# Mutating a helical minibinder against a YdhG-like domain

The target was a YdhG-like domain-containing protein from Alphaproteobacteria, and the starting design was a 78-residue minibinder.

Target sequence: MSNDIAKFCTMVEDRFTPTIKALANIILQNDAAAIRSIGKMMSSDALLYCQQDIMKYAITCHAKHISLHLMPIYCYADIHTKYKNLIKAGKFQKGCINFSNLDDIPLMEIGQMIVECAAKPYPTQYQLDRLLK

Starting design: SDRELFEELQRIFEEAKTEAELQRRFLELLEGSADGEESRRLQAEFRKFLAEQDIESLDDLKFAVWFFFQAHFPGAFR

Predicted complex (target, then binder):
């Protein structure tokens, strides 16, 4: 079976590869319930992480930045607020972090954020309720 | 159905030429997605979500809309 991280990295510019590998491995190391695959987010190739077939994280590569998408920081404002204050090397939006400067990515803090995401219920009760409709 | 909403979303992404057009059409999609109370809640949540995004291009808006759609319509992806 091919390594999904290595395969995804053939689809992006070489300069993004170390950061993509680091982020993908941090998710693997800190949230074992999230299952990785190569998929699509919109029309873009993505490294997807799903829990119970619901997207939890994704890594996408753009022209000038890498996006780390995290459904838990959209769903749980306490995690979003905490890590927006601790992670200065990225640009926070409501459900993702955009990394344009790849030299200063704070991998320890990102790992801690993933640990906290993994500790929250997922899928959320709201998502489960939507699935029953 | 969620699948029909997903197909409509894809058409919106293919056809919309401006951020304003994309926003309008997605709000219409949300209006048709549920009864009046739930659709108004979804529209309000979407407006609140966008206020917290940094949208600099049409592509930025498409990714934000896609993320919101996945968060609120997880069944469309099954």

The binder sat mainly on its fourth helix, with Phe63, Trp66, Phe67 and Ala71 spread over a surface formed by the target's Met41, Met42, Met55, Met71 and Tyr74. Its third helix and the following loop faced target Lys91, Lys94, Tyr126 and Arg130, while its tail lay by target Ile54 and Leu131.

All structures and binding changes here were computed, not measured in the lab. Each mutant was compared with the reference, the best design up to that point, and mutations always refer to the binder.

## 1. Phe67→Leu

Predicted binding for Phe67→Leu fell below that of the reference. The ring, in helix 4, had reached target Met41, Met55, Leu70, Met71, Tyr74 and Gly95. Leucine kept Met71 and Tyr74 and met Tyr126 in a different pose, suggesting that hydrophobicity alone could not hold this helix in place.

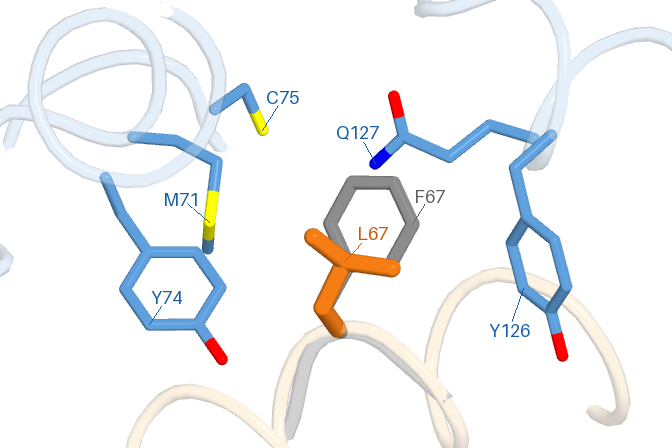
Phe67→Leu near target Met71, Tyr74 and Tyr126, with the old binder superposed on the new pose, the old side chain gray, the new one orange and target residues blue. Dashes in these pictures mark polar contacts in a single prediction; the description keeps to bonds found in a majority of the models.

## 2. Glu38→Met, Pro74→Leu and Arg78→Phe

Together, Glu38→Met, Pro74→Leu and Arg78→Phe were expected to lower affinity sharply. Methionine gave up the salt bridge from helix 3 to target Arg130. In the tail, leucine kept Leu131 but lost Ile54 and Arg130, and phenylalanine found no stable partner where arginine had bonded to the target's Gln52 backbone. The loss could not be assigned to any one mutation.

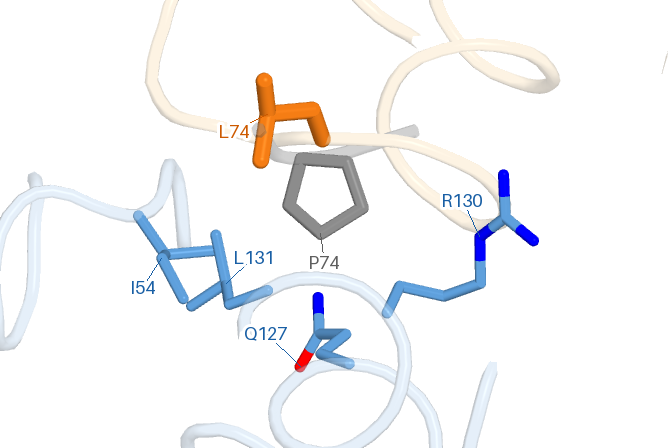
Pro74→Leu with target Ile54, Gln127, Arg130 and Leu131.

## 3. Phe63→Tyr

After Phe63→Tyr, modelled binding was essentially unchanged. The helix 4 ring still rested against target Met41, Met42 and His62. Its new hydroxyl bonded to target Ser44, perhaps only repaying the cost of leaving water.

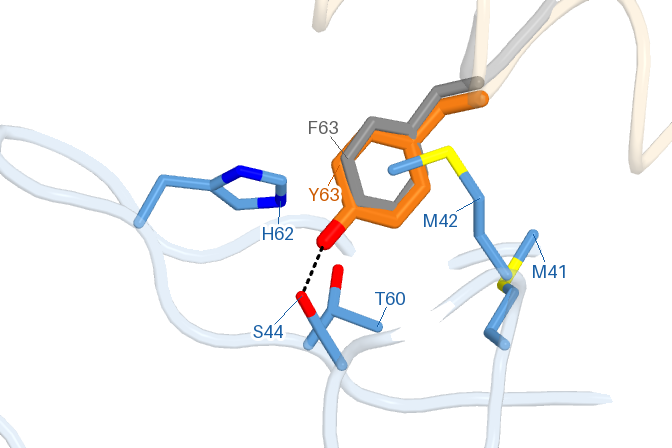
Phe63→Tyr with target Met41, Met42, Ser44 and His62.

## 4. Arg78→Leu

With Arg78→Leu, the predicted hold was neither tighter nor looser. The last residue traded its hydrogen bond to the target's Gln52 backbone for contact with Asp53, and stayed against Leu131. That bond appeared dispensable.

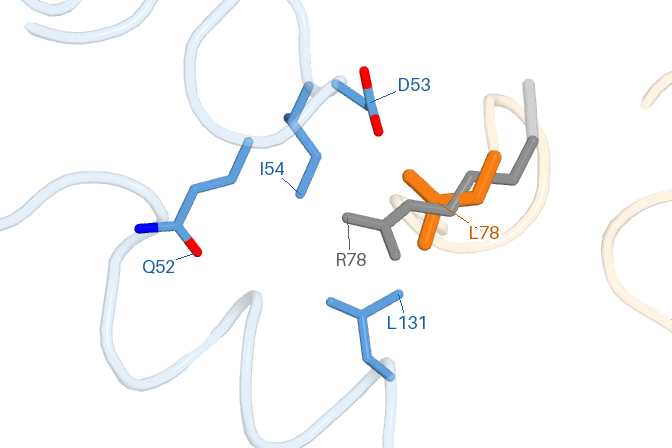
Arg78→Leu with target Gln52, Asp53 and Leu131.

## 5. His72→Arg

On this prediction, His72→Arg would weaken binding. At the end of helix 4, histidine had hydrogen-bonded to target Tyr74 and Tyr126 and, through its backbone, to Arg130. Arginine only grazed Arg130, and the pose changed. A long, positive side chain probably fitted poorly beside that target arginine.

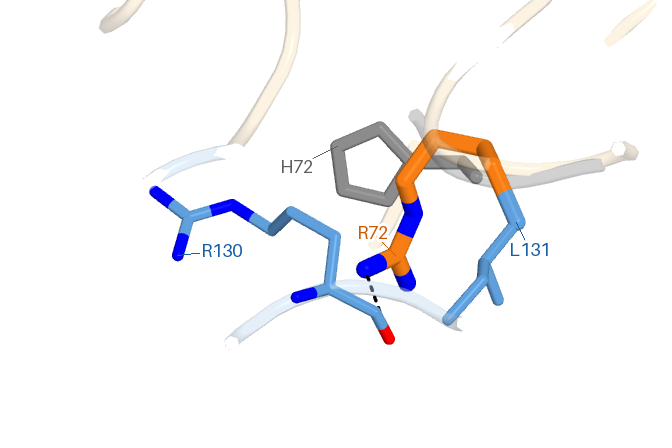
His72→Arg near target Arg130 and Leu131, with the old binder superposed on the new pose.

## 6. Phe49→Leu

The Phe49→Leu mutant matched the reference in predicted binding. From helix 3, leucine covered target Tyr74 and Lys94 as the ring had, so aromaticity seemed unnecessary. Binder Glu52 lost its salt bridge to Lys94, while helix 4 picked up target His69 and Cys96.

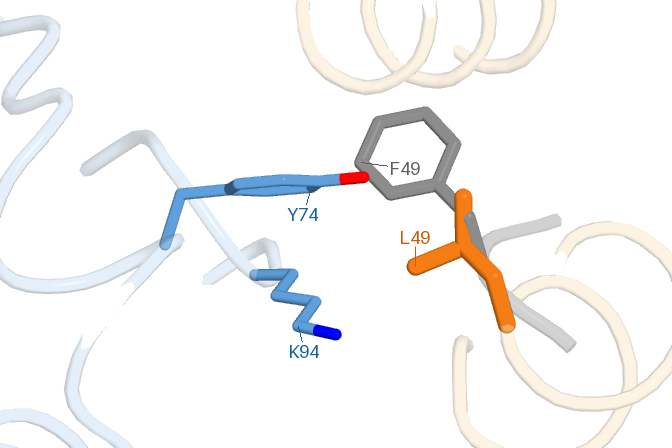
Phe49→Leu with target Tyr74 and Lys94.

## 7. Glu52→Arg, Gln53→Tyr and Pro74→Lys

Combining Glu52→Arg, Gln53→Tyr and Pro74→Lys was expected to reduce affinity greatly. The first two removed a salt bridge to target Lys94 and a hydrogen bond to its backbone. In the tail, lysine bonded to the target's Gln52 backbone but lost Ile54 and Arg130, and the pose shifted. Added positive charge facing a basic surface may have contributed, though no mutation was isolated.

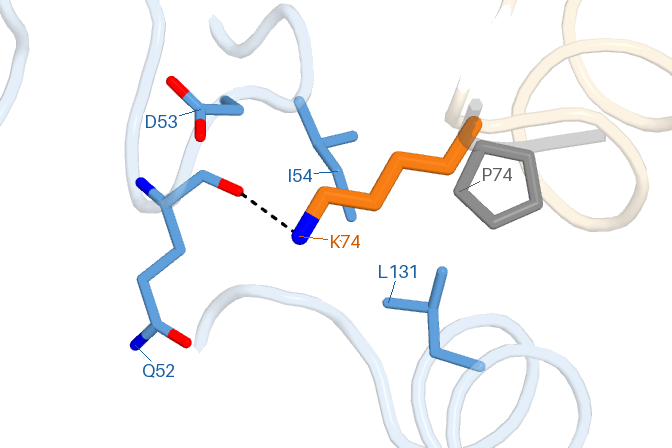
Pro74→Lys near target Gln52, Ile54 and Leu131, with the old binder superposed on the new pose.

## 8. Ala71→Glu

Computed binding improved after Ala71→Glu, and this mutant became the reference. Alanine, in helix 4, had touched target Met71 and Tyr74. Glutamate hydrogen-bonded to Tyr74 and lay against both it and Tyr126, apparently using room that a methyl group left empty. The gain came even though binder Glu52 and Gln53 lost their bonds to target Lys94.

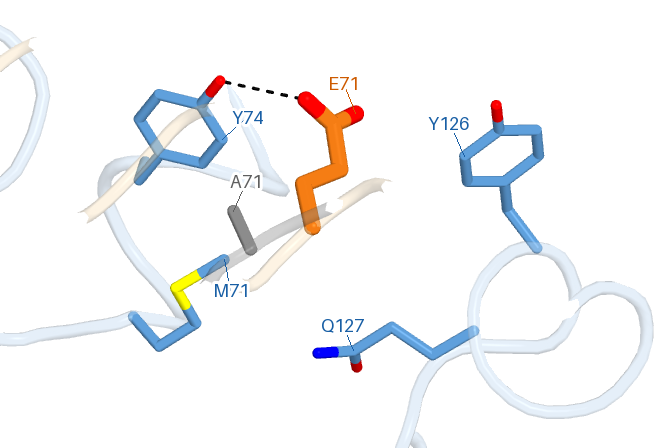
Ala71→Glu with target Met71, Tyr74, Tyr126 and Gln127.

## 9. Pro74→Tyr

Pro74→Tyr loosened the predicted hold. Proline had nestled among target Ile54, Gln127, Arg130 and Leu131; tyrosine reached Pro123 but let go of Arg130. Leucine and lysine had also lost that contact, so proline's compact, rigid ring may have positioned the tail.

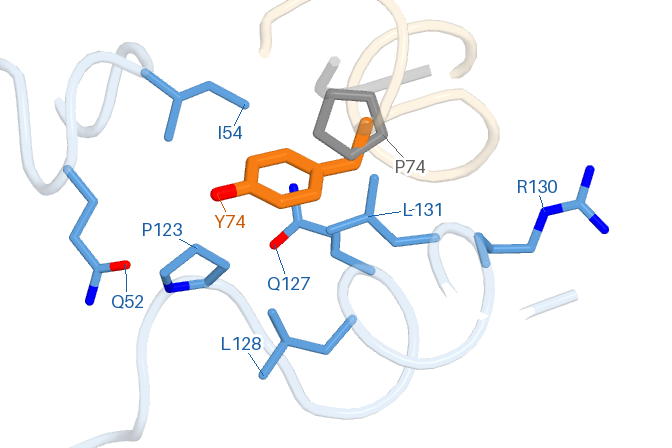
Pro74→Tyr with target Ile54, Pro123, Gln127, Arg130 and Leu131.

## 10. Phe13→His, Gln53→Arg and Glu71→Ala

Phe13→His, Gln53→Arg and Glu71→Ala together were predicted to bind more weakly. Histidine, in helix 1, kept target Met42 and added Ser43. Arginine bonded to target Tyr74, which residue 71 no longer reached. The pose shifted, breaking the link from binder Glu38 to target Arg130. Undoing the earlier gain at 71 was a plausible cause, but was not separated from the other changes.

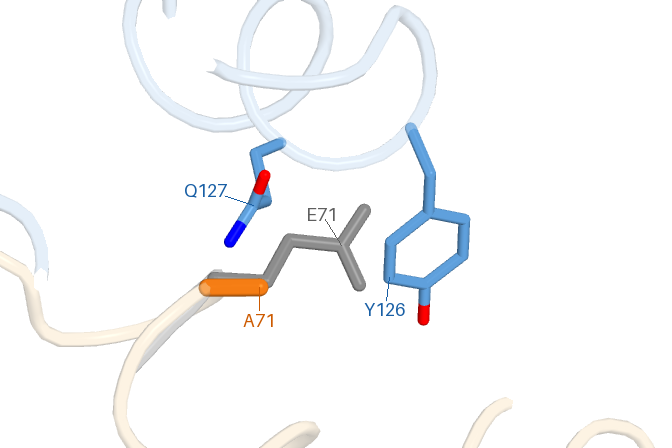
Glu71→Ala near target Tyr126 and Gln127, with the old binder superposed on the new pose.

## 11. Lys62→Arg

Predicted binding for Lys62→Arg was level with the reference. Both side chains leaned from helix 4 onto target Met42, preserving the same charge and contact.

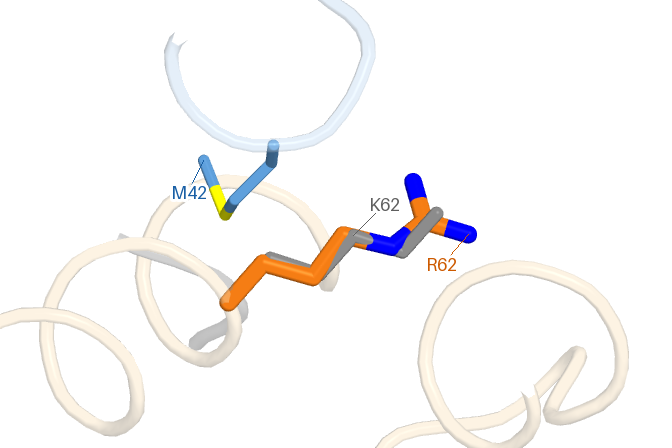
Lys62→Arg with target Met42.

## 12. Gln53→Trp

Gln53→Trp was expected to leave affinity intact. This loop glutamine now only brushed target Lys94, whereas tryptophan spread over Tyr74 and the stretch from Gln93 to Cys96, hydrogen-bonding to Gln93. The contacts did not explain why so much added surface brought no benefit.

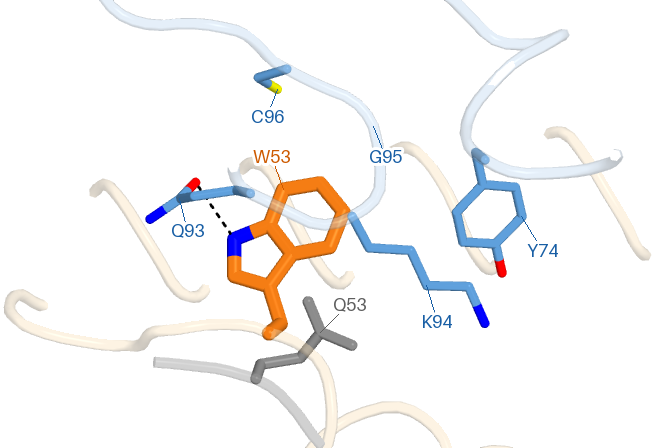
Gln53→Trp with target Tyr74, Gln93, Lys94, Gly95 and Cys96.

## 13. Asp60→Glu, Phe63→Asn and Glu71→Phe

After Asp60→Glu, Phe63→Asn and Glu71→Phe, all in helix 4, modelled binding improved, and the three were carried forward. Aspartate had only skimmed target Gln93, while the longer glutamate reached Lys91 for a salt bridge. Asparagine gave up the ring's contacts around target Met41 and Met42 and bonded to Gln93. Phenylalanine lost the hydrogen bond to target Tyr74 but settled among Met71, Tyr74, Cys75, Tyr126 and Gln127, a setting that suits an aromatic ring. The credit belonged to the set.

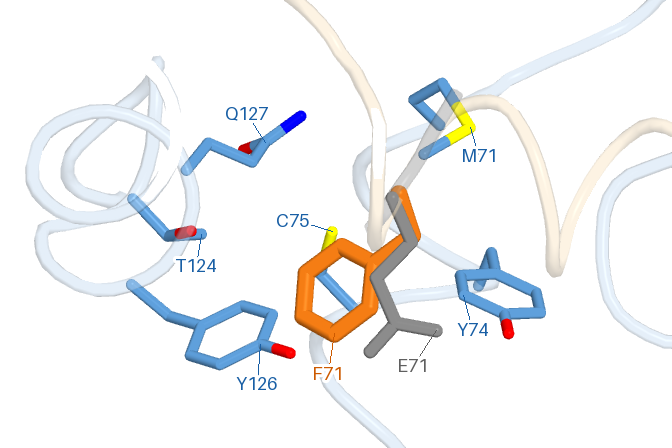
Glu71→Phe with target Met71, Tyr74, Cys75, Tyr126 and Gln127.

## 14. Phe73→Leu

Phe73→Leu weakened the predicted hold. Either residue, just past helix 4, made only glancing contact with target Arg130, so the interface offered no explanation. The ring may have supported the binder's own structure.

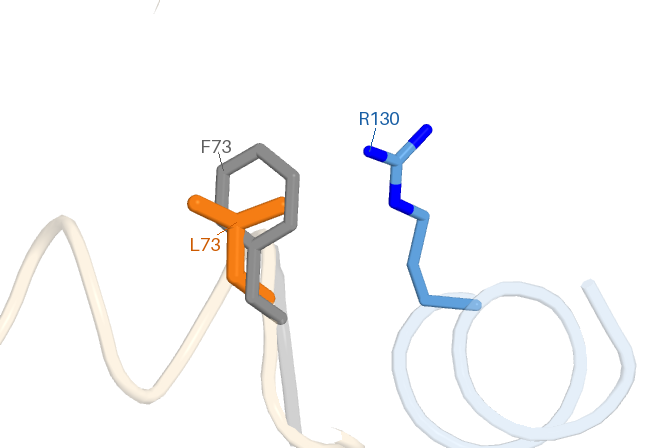
Phe73→Leu with target Arg130.

## 15. Phe77→Arg

On this prediction, Phe77→Arg would make binding weaker. The tail phenylalanine had no persistent target partner, and arginine merely approached target Asp53. Binder Gln70 lost contact with target Met55, hinting at an indirect effect.

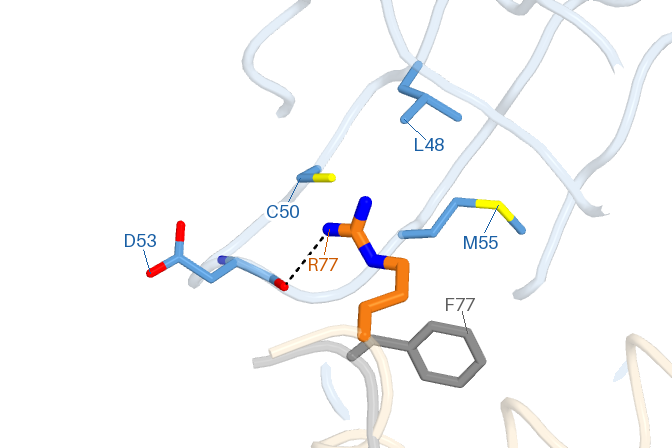
Phe77→Arg with target Leu48, Cys50, Asp53 and Met55.

## 16. Asn63→Tyr

The Asn63→Tyr mutant was on a par with the reference in computed binding. Tyrosine exchanged the hydrogen bond to target Gln93 for contacts with Met41, Met42 and His69. Since tyrosine had also matched phenylalanine, asparagine was probably not the main source of the gain in mutant 13.

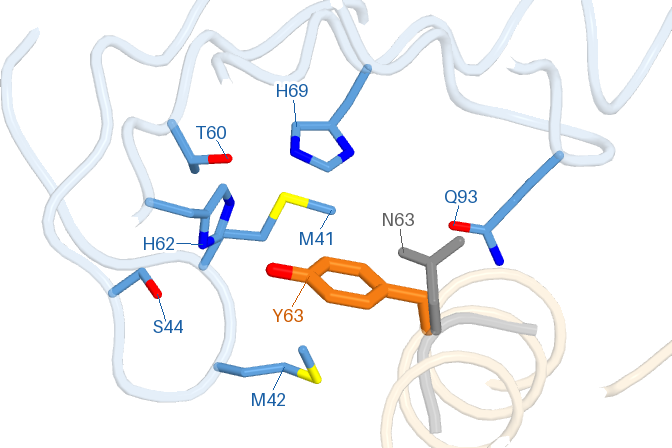
Asn63→Tyr with target Met41, Met42, His69 and Gln93.

## 17. Phe67→Asp

Phe67→Asp was expected to raise affinity, and it joined the reference. Aspartate shed the ring's contacts with target Met41, Met55 and Cys96, kept Met71, Tyr74 and Gly95, and hydrogen-bonded to His69. In helix 1, binder Phe6, Leu9 and Gln10 closed onto target Met42. The polar bond, which leucine could not offer, may have helped reseat the binder, although leucine was tried before positions 60, 63 and 71 had changed.

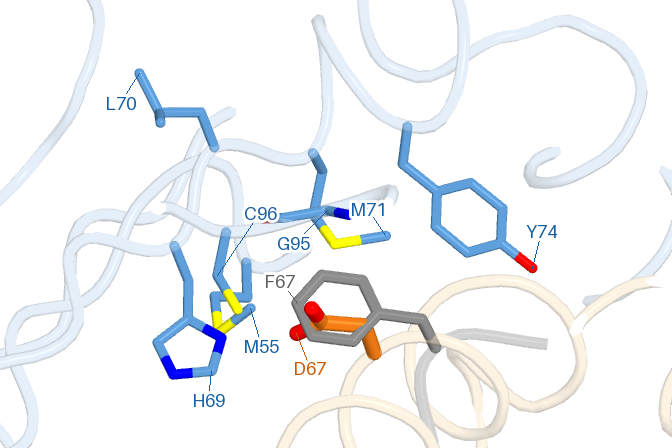
Phe67→Asp with target Met55, His69, Met71, Tyr74 and Gly95.

## 18. His72→Asn

After His72→Asn, predicted binding stayed about the same. Asparagine preserved both the hydrogen bond and the packing with target Tyr126, along with the backbone bond to Arg130. Unlike arginine, it seemed compact enough to stand in for histidine.

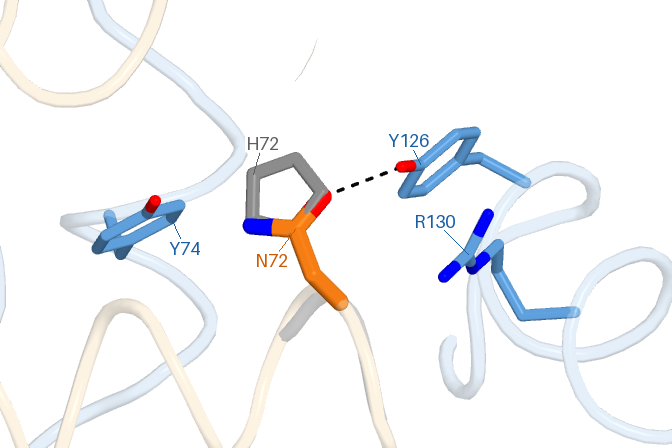
His72→Asn with target Tyr74, Tyr126 and Arg130.

## What this target wants from a binder

The best design was mutant 17, which differed from the start by Asp60→Glu, Phe63→Asn, Phe67→Asp and Ala71→Phe. It was predicted to bind far better than the starting design, with a confidently modelled interface.

Final design: SDRELFEELQRIFEEAKTEAELQRRFLELLEGSADGEESRRLQAEFRKFLAEQDIESLDELKNAVWDFFQFHFPGAFR

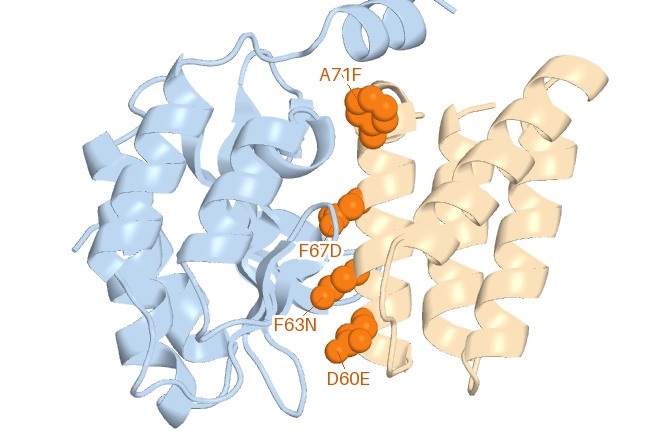
The whole final complex, with the target pale blue, the binder pale orange and the side chains that differ from the start as orange spheres.

The predictions favored an interface carried by helix 4, mixing polar and aromatic side chains. Binder position 71 wanted more than alanine against target Tyr74 and Tyr126: glutamate helped alone, and phenylalanine did better as part of a set that included Glu60, opposite target Lys91. With those in place, aspartate at 67, bonded to target His69, was preferred to phenylalanine. Position 72 suited a compact hydrogen-bonding residue beside target Tyr126, and position 74 favored proline. In the final model, binder Trp66 lay among target Met41, Leu48 and Met55, and helix 1 covered Met42, though those contacts were not tested in isolation.

Binder positions 49, 53, 62, 63 and 78 accepted the single substitutions tried, with no predicted gain even when contacts were added. The predictions argued against leucine at 67 in the starting helix, arginine at 72, a bulky replacement for Pro74, and trading Phe73 for leucine or Phe77 for arginine, however little those rings touched the target. More tentatively, they disfavored removing the acidic residues facing target Lys94 and Arg130, or adding positive charge there.